Q: The target is a chloramphenicol phosphotransferase-like protein from Propionibacteriales: MSLAEEFERVGERPTPPTGRVIVITGAMAAGKSTVAELLATRLEKSVHIRGDSFRRMIVNGRAEMTLDPTPEALAQRRLRYRLASDVADAYAAEGFDSIVQDVIVGPDLPRFVEQIQTPERYLIVLSPSVSVLEWREQQRKKQHDVHFSAGAMDNTLRRETDKIGYWLDSSAQSPEETVDDILSHLDRARV

The starting design is a 64-residue minibinder: SVYIAGLLYEIKQNIYDNPDSYTESVDKDGNKVLTEKKSGSQLIQTVDEDGNPILVVKKSEKQQ

Here is the predicted structure of the unmutated complex.
Amino acid sequence: MSLAEEFERVGERPTPPTGRVIVITGAMAAGKSTVAELLATRLEKSVHIRGDSFRRMIVNGRAEMTLDPTPEALAQRRLRYRLASDVADAYAAEGFDSIVQDVIVGPDLPRFVEQIQTPERYLIVLSPSVSVLEWREQQRKKQHDVHFSAGAMDNTLRRETDKIGYWLDSSAQSPEETVDDILSHLDRARV
Amino acid sequence: SVYIAGLLYEIKQNIYDNPDSYTESVDKDGNKVLTEKKSGSQLIQTVDEDGNPILVVKKSEKQQ
Repeated sequence: MSLAEEFERVGERPTPPTGRVIVITGAMAAGKSTVAELLATRLEKSVHIRGDSFRRMIVNGRAEMTLDPTPEALAQRRLRYRLASDVADAYAAEGFDSIVQDVIVGPDLPRFVEQIQTPERYLIVLSPSVSVLEWREQQRKKQHDVHFSAGAMDNTLRRETDKIGYWLDSSAQSPEETVDDILSHLDRARV
Repeated sequence: SVYIAGLLYEIKQNIYDNPDSYTESVDKDGNKVLTEKKSGSQLIQTVDEDGNPILVVKKSEKQQ
């Protein structure tokens, strides 16, 4: 038996049960990245799929989103969402819980959910109060930055986003408490 | 002239990365306005029917 044959034999396993796809979305500064990473550390087999990774992988030809977006910018945006759902499904097929963290709001939210083929799919929308969002934005402010209020952003997102999944008010929660809440109420997040 | 919320996050990133591409102003109603120099399109912080702040996009007059 060659060493290569022995390594292949050791690497064989039964097909694992299909994992879950868990989407964590919400406004900027809602704590999505922290909650998603912490949730991933609490699960036996998990990946954290960060929403902007696929945009950042584009080396040349990246089309910027502007106030007058081009068809290419919109197409690249749709491509990023498709890659996120495809990668999530691929890991779930291998038995991982796939945690997708991104800003997915408005008409993109139901569309993104429909792209997920994994039967066990869950949606959490982190929705802390406007005062919490504004406080977090204040901790990050920069002198030369054009700064529209977090409240204006959040109100706009809430007006345009269908109320599907589990809308979780995390205003009074630590990240650990938010993860406990998510895990306790996954049945409400089922989509 | 109203733009969907799904694009606002990426637009905010573009404004942050390209501040010289935009001009700040205040309109006649006191709303904060950001104008994209190249297109003339505007991002406006206004209020909804209940008085809550919202963001809207107004495309330039050339496209109307």

Where do they meet?

A: The binder's helix lies against target M28, M65, R77 and M153, while its strands cover target L67, F148 and A152. All structures and binding outcomes here are computed, not measured. Mutated positions always belong to the binder, and the residues they touch to the target.

Q: What does Y3->P + Q45->E do?

A: Y3 grazes E160, while Q45 touches F148 and A152 and hydrogen-bonds to the S149 backbone. The mutant comes out ahead in the prediction and becomes the working design. Proline rests against P107 and E160, and glutamate adds a hydrogen bond to the S149 side chain. Either could explain the gain.

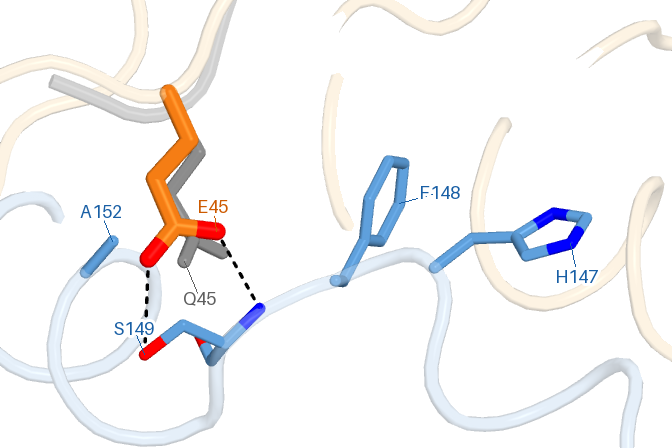
Q45->E near target F148, S149 and A152, with the old side chain gray, the new one orange and target residues blue. Throughout, dashed lines are the polar contacts of just the one model drawn; the text follows the consensus of the predictions, so the two can differ.

Q: And L7->Y + N14->H?

A: L7 touches M65 and P69, and N14 hydrogen-bonds to the M65 backbone. Predicted binding is about the same, so the working design stays. Tyrosine reaches M65, L74 and R77, while histidine trades the hydrogen bond for contact with E64 and T66. Gains and losses may cancel.

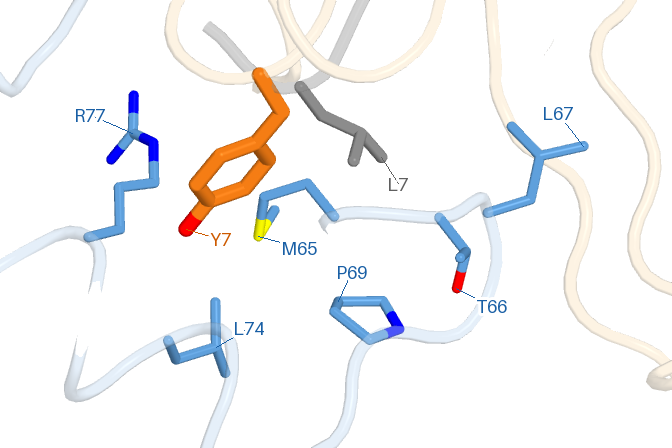
L7->Y beside target M65, P69, L74 and R77.

Q: What about N14->H + K32->L?

A: N14 has that backbone bond, and K32 has no stable partner. This mutant is a poorer predicted binder. Histidine again meets E64 and T66, and leucine touches H147 and F148, perhaps too little to repay the lost bond.

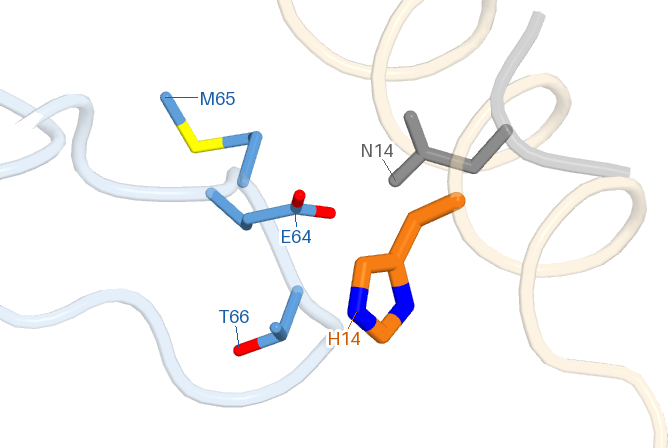
N14->H beside target E64, M65 and T66.

Q: How does L7->V + N14->M fare?

A: Both original residues engage M65, with L7 also reaching P69. The pair is predicted to impair binding. Valine keeps only M65, and methionine touches E64 without the hydrogen bond, probably loosening the hold on this target loop.

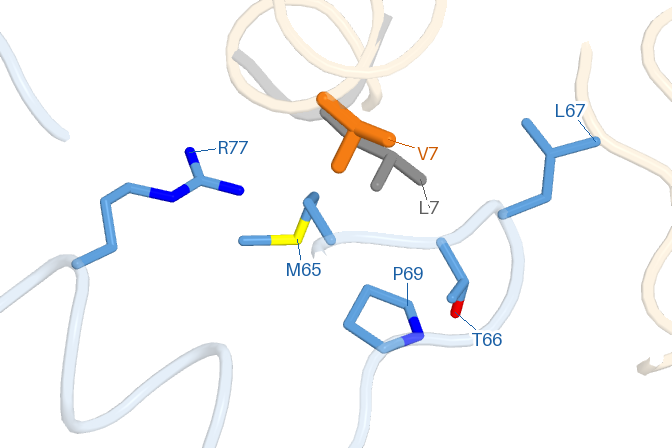
L7->V near target M65 and P69.

Q: And A5->I + Y16->F + S41->T + E45->D?

A: A5 touches T156 and E160, Y16 meets M28 and R140, S41 touches L67, and E45 bonds to S149. The mutant comes out far behind in the prediction. Isoleucine adds V105 and L157 and threonine keeps L67, but phenylalanine only brushes Q143. The shorter aspartate loses A152 and the S149 side-chain bond, and binder E10 loses its R77 salt bridge. These losses may outweigh the added packing.

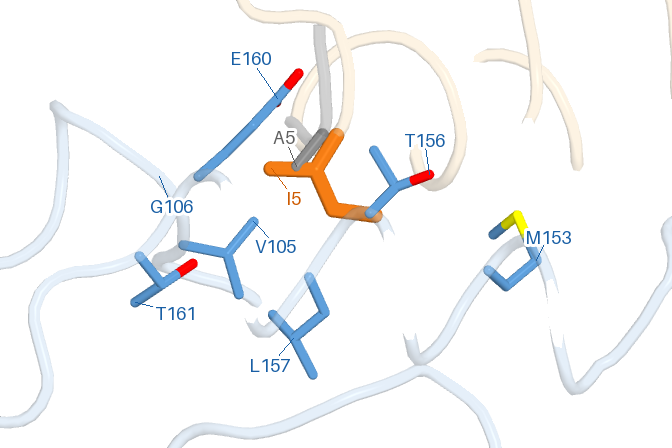
A5->I among target V105, T156, L157 and E160.

Q: What happens with G6->N + E10->M + N14->I + Y16->Q?

A: G6 skims R77 and V105, E10 forms salt bridges with R77 and R80, N14 bonds to M65, and Y16 meets M28 and R140. This is a far poorer predicted binder. It cannot be placed reliably, so its contacts are unknown, though removing the charge facing the arginines is a plausible cost.

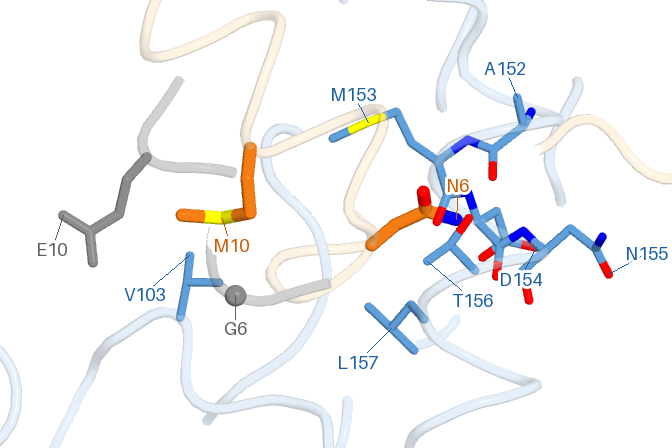
E10->M + G6->N laid onto the earlier design's pose, with target V103, M153 and L157.

Q: And A5->L + E10->Y + K12->L + D48->L?

A: A5 sits against T156 and E160. The others form salt bridges: E10 with R77 and R80, K12 with E137, and D48 with R159. The set is predicted to impair binding greatly. Leucine 5 touches E160, leucine 12 M28 and M153, and leucine 48 R159, while tyrosine hydrogen-bonds to R80 and Y81. Neutral contacts seem a poor substitute for charge pairing here.

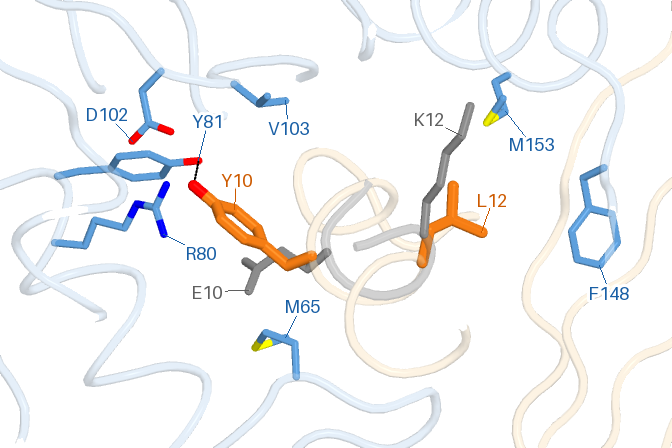
E10->Y + K12->L near target M65, R80, Y81 and M153.

Q: What of A5->G + I11->T + L34->I + Q42->R?

A: A5 touches T156 and E160, I11 lies on T66 and L67, L34 meets F148, and Q42 grazes L67. The mutant falls behind in the prediction. Glycine keeps only its backbone bond to E160, threonine adds a bond to the T66 backbone, isoleucine adds V146, and arginine remains peripheral. Glycine and threonine may cost both nonpolar surface and helix stability.

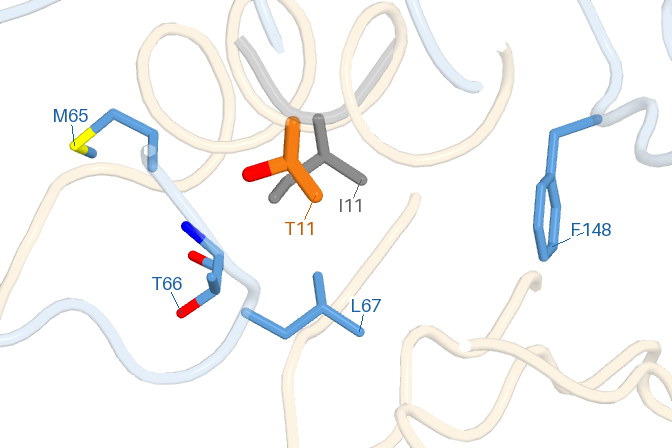
I11->T beside target T66 and L67.

Q: And L8->V + Y9->N + Y16->E + Q63->N?

A: L8 touches M153 and T156, and Y9 spans a nonpolar patch including M28, V103 and L157. Y16 meets M28 and R140, and Q63 skims D68. The mutant is a better predicted binder and becomes the working design. Valine keeps M153 and N9 keeps only M28, while E16 forms a salt bridge with K142 and N63 hydrogen-bonds to D68. The polar pairings may outweigh the lost packing, but no single mutation can be credited.

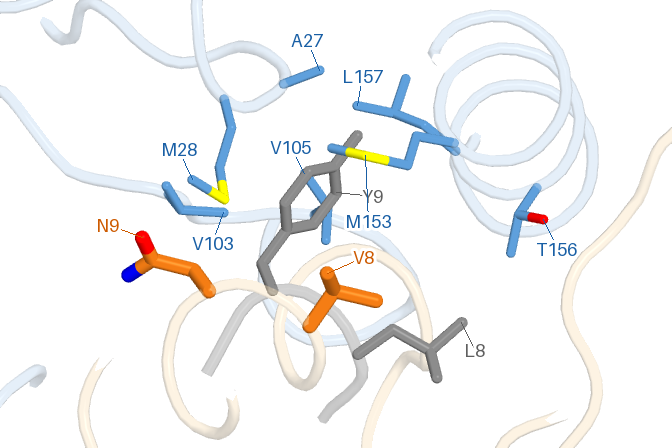
Y9->N + L8->V near target M28, V103, M153 and T156.

Q: What does Q13->L + E36->Q do?

A: Q13 brushes target D52 and R55, while E36 touches T66 and bonds to the L67 backbone. The pair is predicted to impair binding. Leucine rests on R55, and glutamine hydrogen-bonds to T66 and the backbone of L67 and D68. These contacts do not explain the decline.

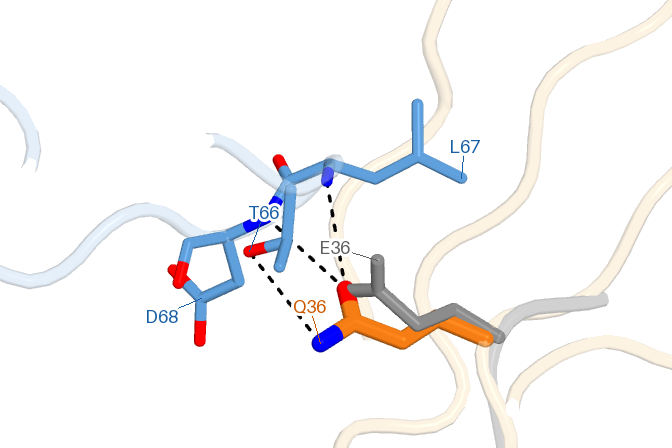
E36->Q beside target T66, L67 and D68.

Q: And Q42->N + P53->R?

A: Q42 grazes L67, while P53 lies against G151 and A152 and bonds through its backbone to N155. This mutant comes out far behind in the prediction, with no dependable placement. A long, charged arginine may not fit where compact proline sits.

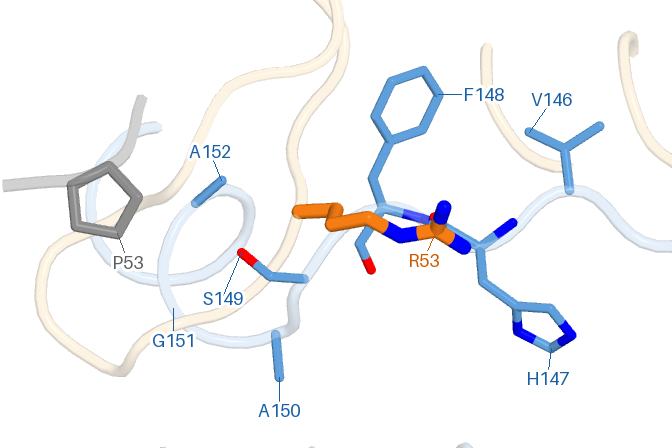
P53->R laid onto the earlier design's pose, near target F148, G151 and A152.

Q: How about E49->N + N52->D?

A: E49 forms a salt bridge with R159, and N52 skims N155. Predicted binding is essentially unchanged, and the working design stays. Aspartate still skims N155, while asparagine loses the bridge. That may be tolerable because binder D48 also pairs with R159.

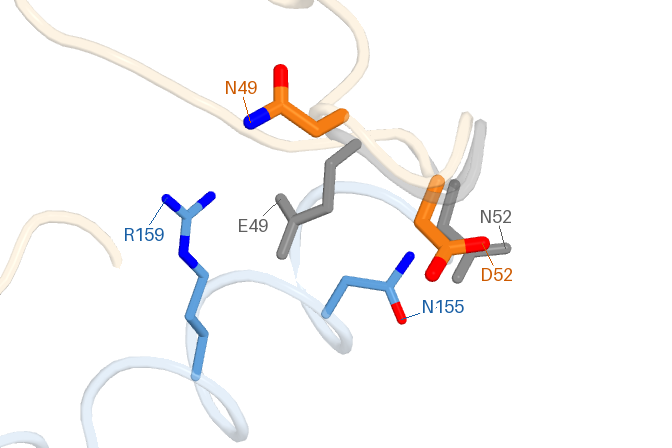
N52->D + E49->N near target N155 and R159.

Q: And P3->R + N9->Y + E16->Y + K32->L?

A: P3 now touches V105, G106 and D108, N9 meets M28, E16 pairs with K142, and K32 bonds to the H147 backbone. The result is a much poorer predicted binder. Arginine touches only P107. Tyrosine 9 regains most of its patch, but tyrosine 16 only brushes K142, and leucine meets H147 and F148 without a hydrogen bond. Restored aromatic packing apparently cannot cover those losses.

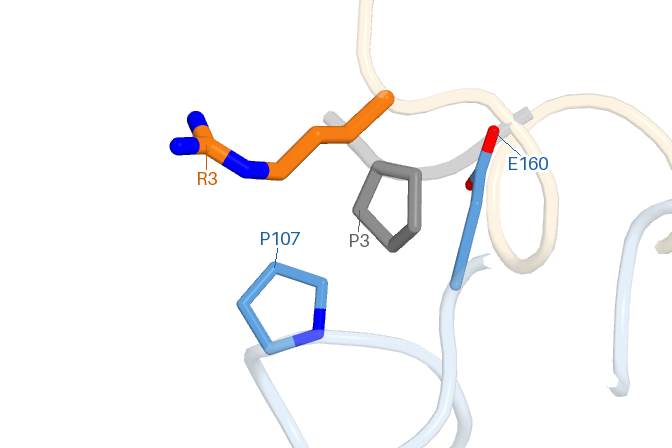
P3->R near target P107 and E160, with the old binder laid onto the new pose.

Q: What about I11->G + E36->H?

A: I11 and E36 both lie against T66 and L67, and E36 bonds to the L67 backbone. The mutations are predicted to impair binding severely, and the complex cannot be modelled with confidence. Stripping one side chain and replacing another with a ring may undo the grip on that loop.

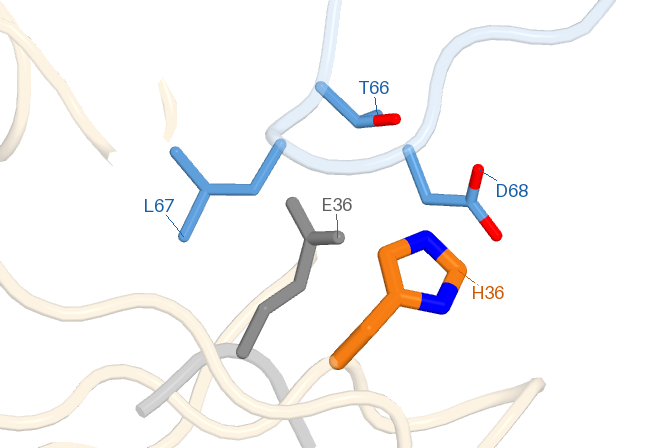
E36->H laid onto the earlier design's pose, beside target T66, L67 and D68.

Q: And L7->E + K12->Q + E24->K + N63->E?

A: L7 touches M65 and L67, K12 forms salt bridges with E137 and D145, E24 meets V146, and N63 bonds to D68. The mutant lands far behind in the prediction. Lysine 24 pairs with D145, but glutamine loses the bridges and only grazes M153. Glutamate 7 keeps just M65, and glutamate 63 leaves D68, possibly through charge repulsion. Any of these losses could contribute.

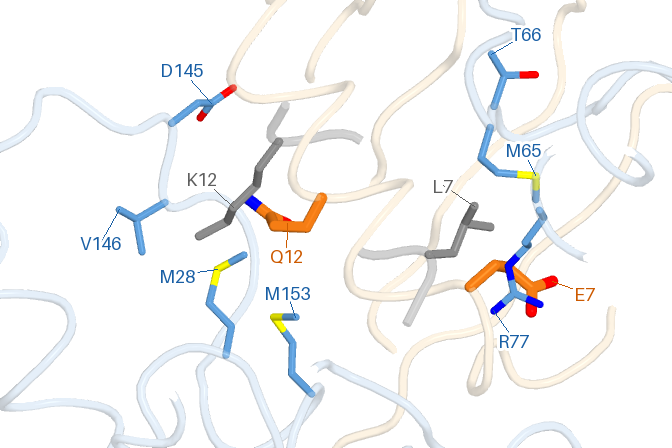
K12->Q + L7->E among target M28, M65, D145 and M153.

Q: What does P3->L + V57->P do?

A: P3 sits against V105, G106 and D108, and V57 brushes L67. This is a far poorer predicted binder. Leucine touches only P107, as arginine does there, and proline 57 has no stable partner. Position 3 may favor proline's compact ring, while a proline at 57 could disrupt the strand's backbone hydrogen bonding.

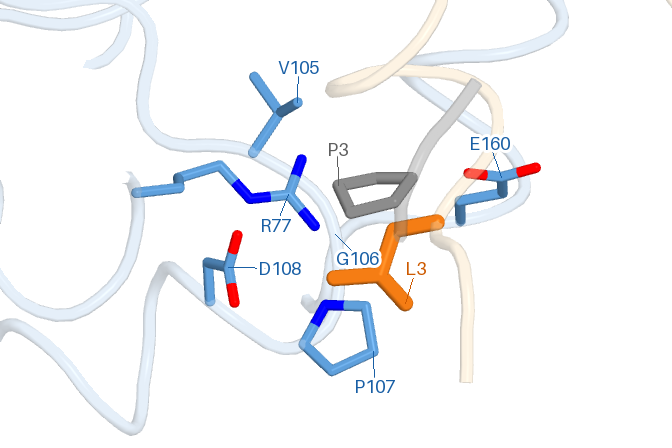
P3->L near target V105, G106, P107 and D108.

Q: Which design is best overall?

A: The working design carrying Y3->P + L8->V + Y9->N + Y16->E + Q45->E + Q63->N is a far better predicted binder than the start, with a confidently modelled interface: SVPIAGLVNEIKQNIEDNPDSYTESVDKDGNKVLTEKKSGSQLIETVDEDGNPILVVKKSEKNQ

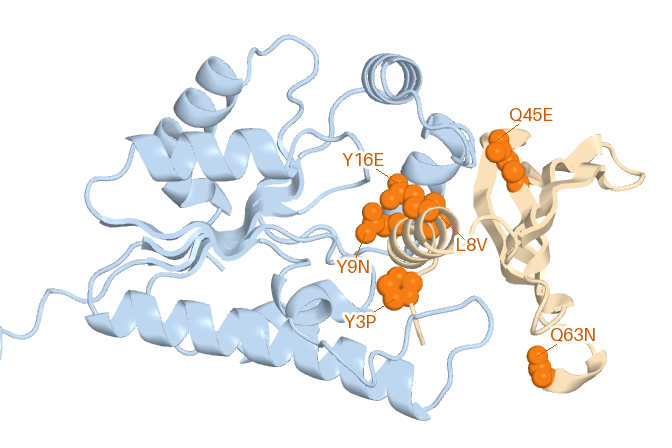
The final complex, with the target pale blue, the binder pale orange and side chains that differ from the start as orange spheres.

Q: What does this target want from a binder?

A: The mutations come in groups, so preferences at single positions are inferences. The predictions favor nonpolar binder residues L7 and I11 against the target's M65 to L67 loop, binder L34, L43 and L55 around target F148, and prolines at binder positions 3 and 53.

They also favor matched charges: binder E10 with target R80, K12 with target E137 and D145, E16 with target K142, and D48 with target R159. Binder N14, E36, E45 and N63 supply hydrogen bonds to target M65, L67, S149 and D68, respectively.

They disfavor neutralizing those charge pairs, introducing glycine into the helix or proline at 57, and adding bulk at the expense of polar partners. Extra contact alone does not make a better predicted binder.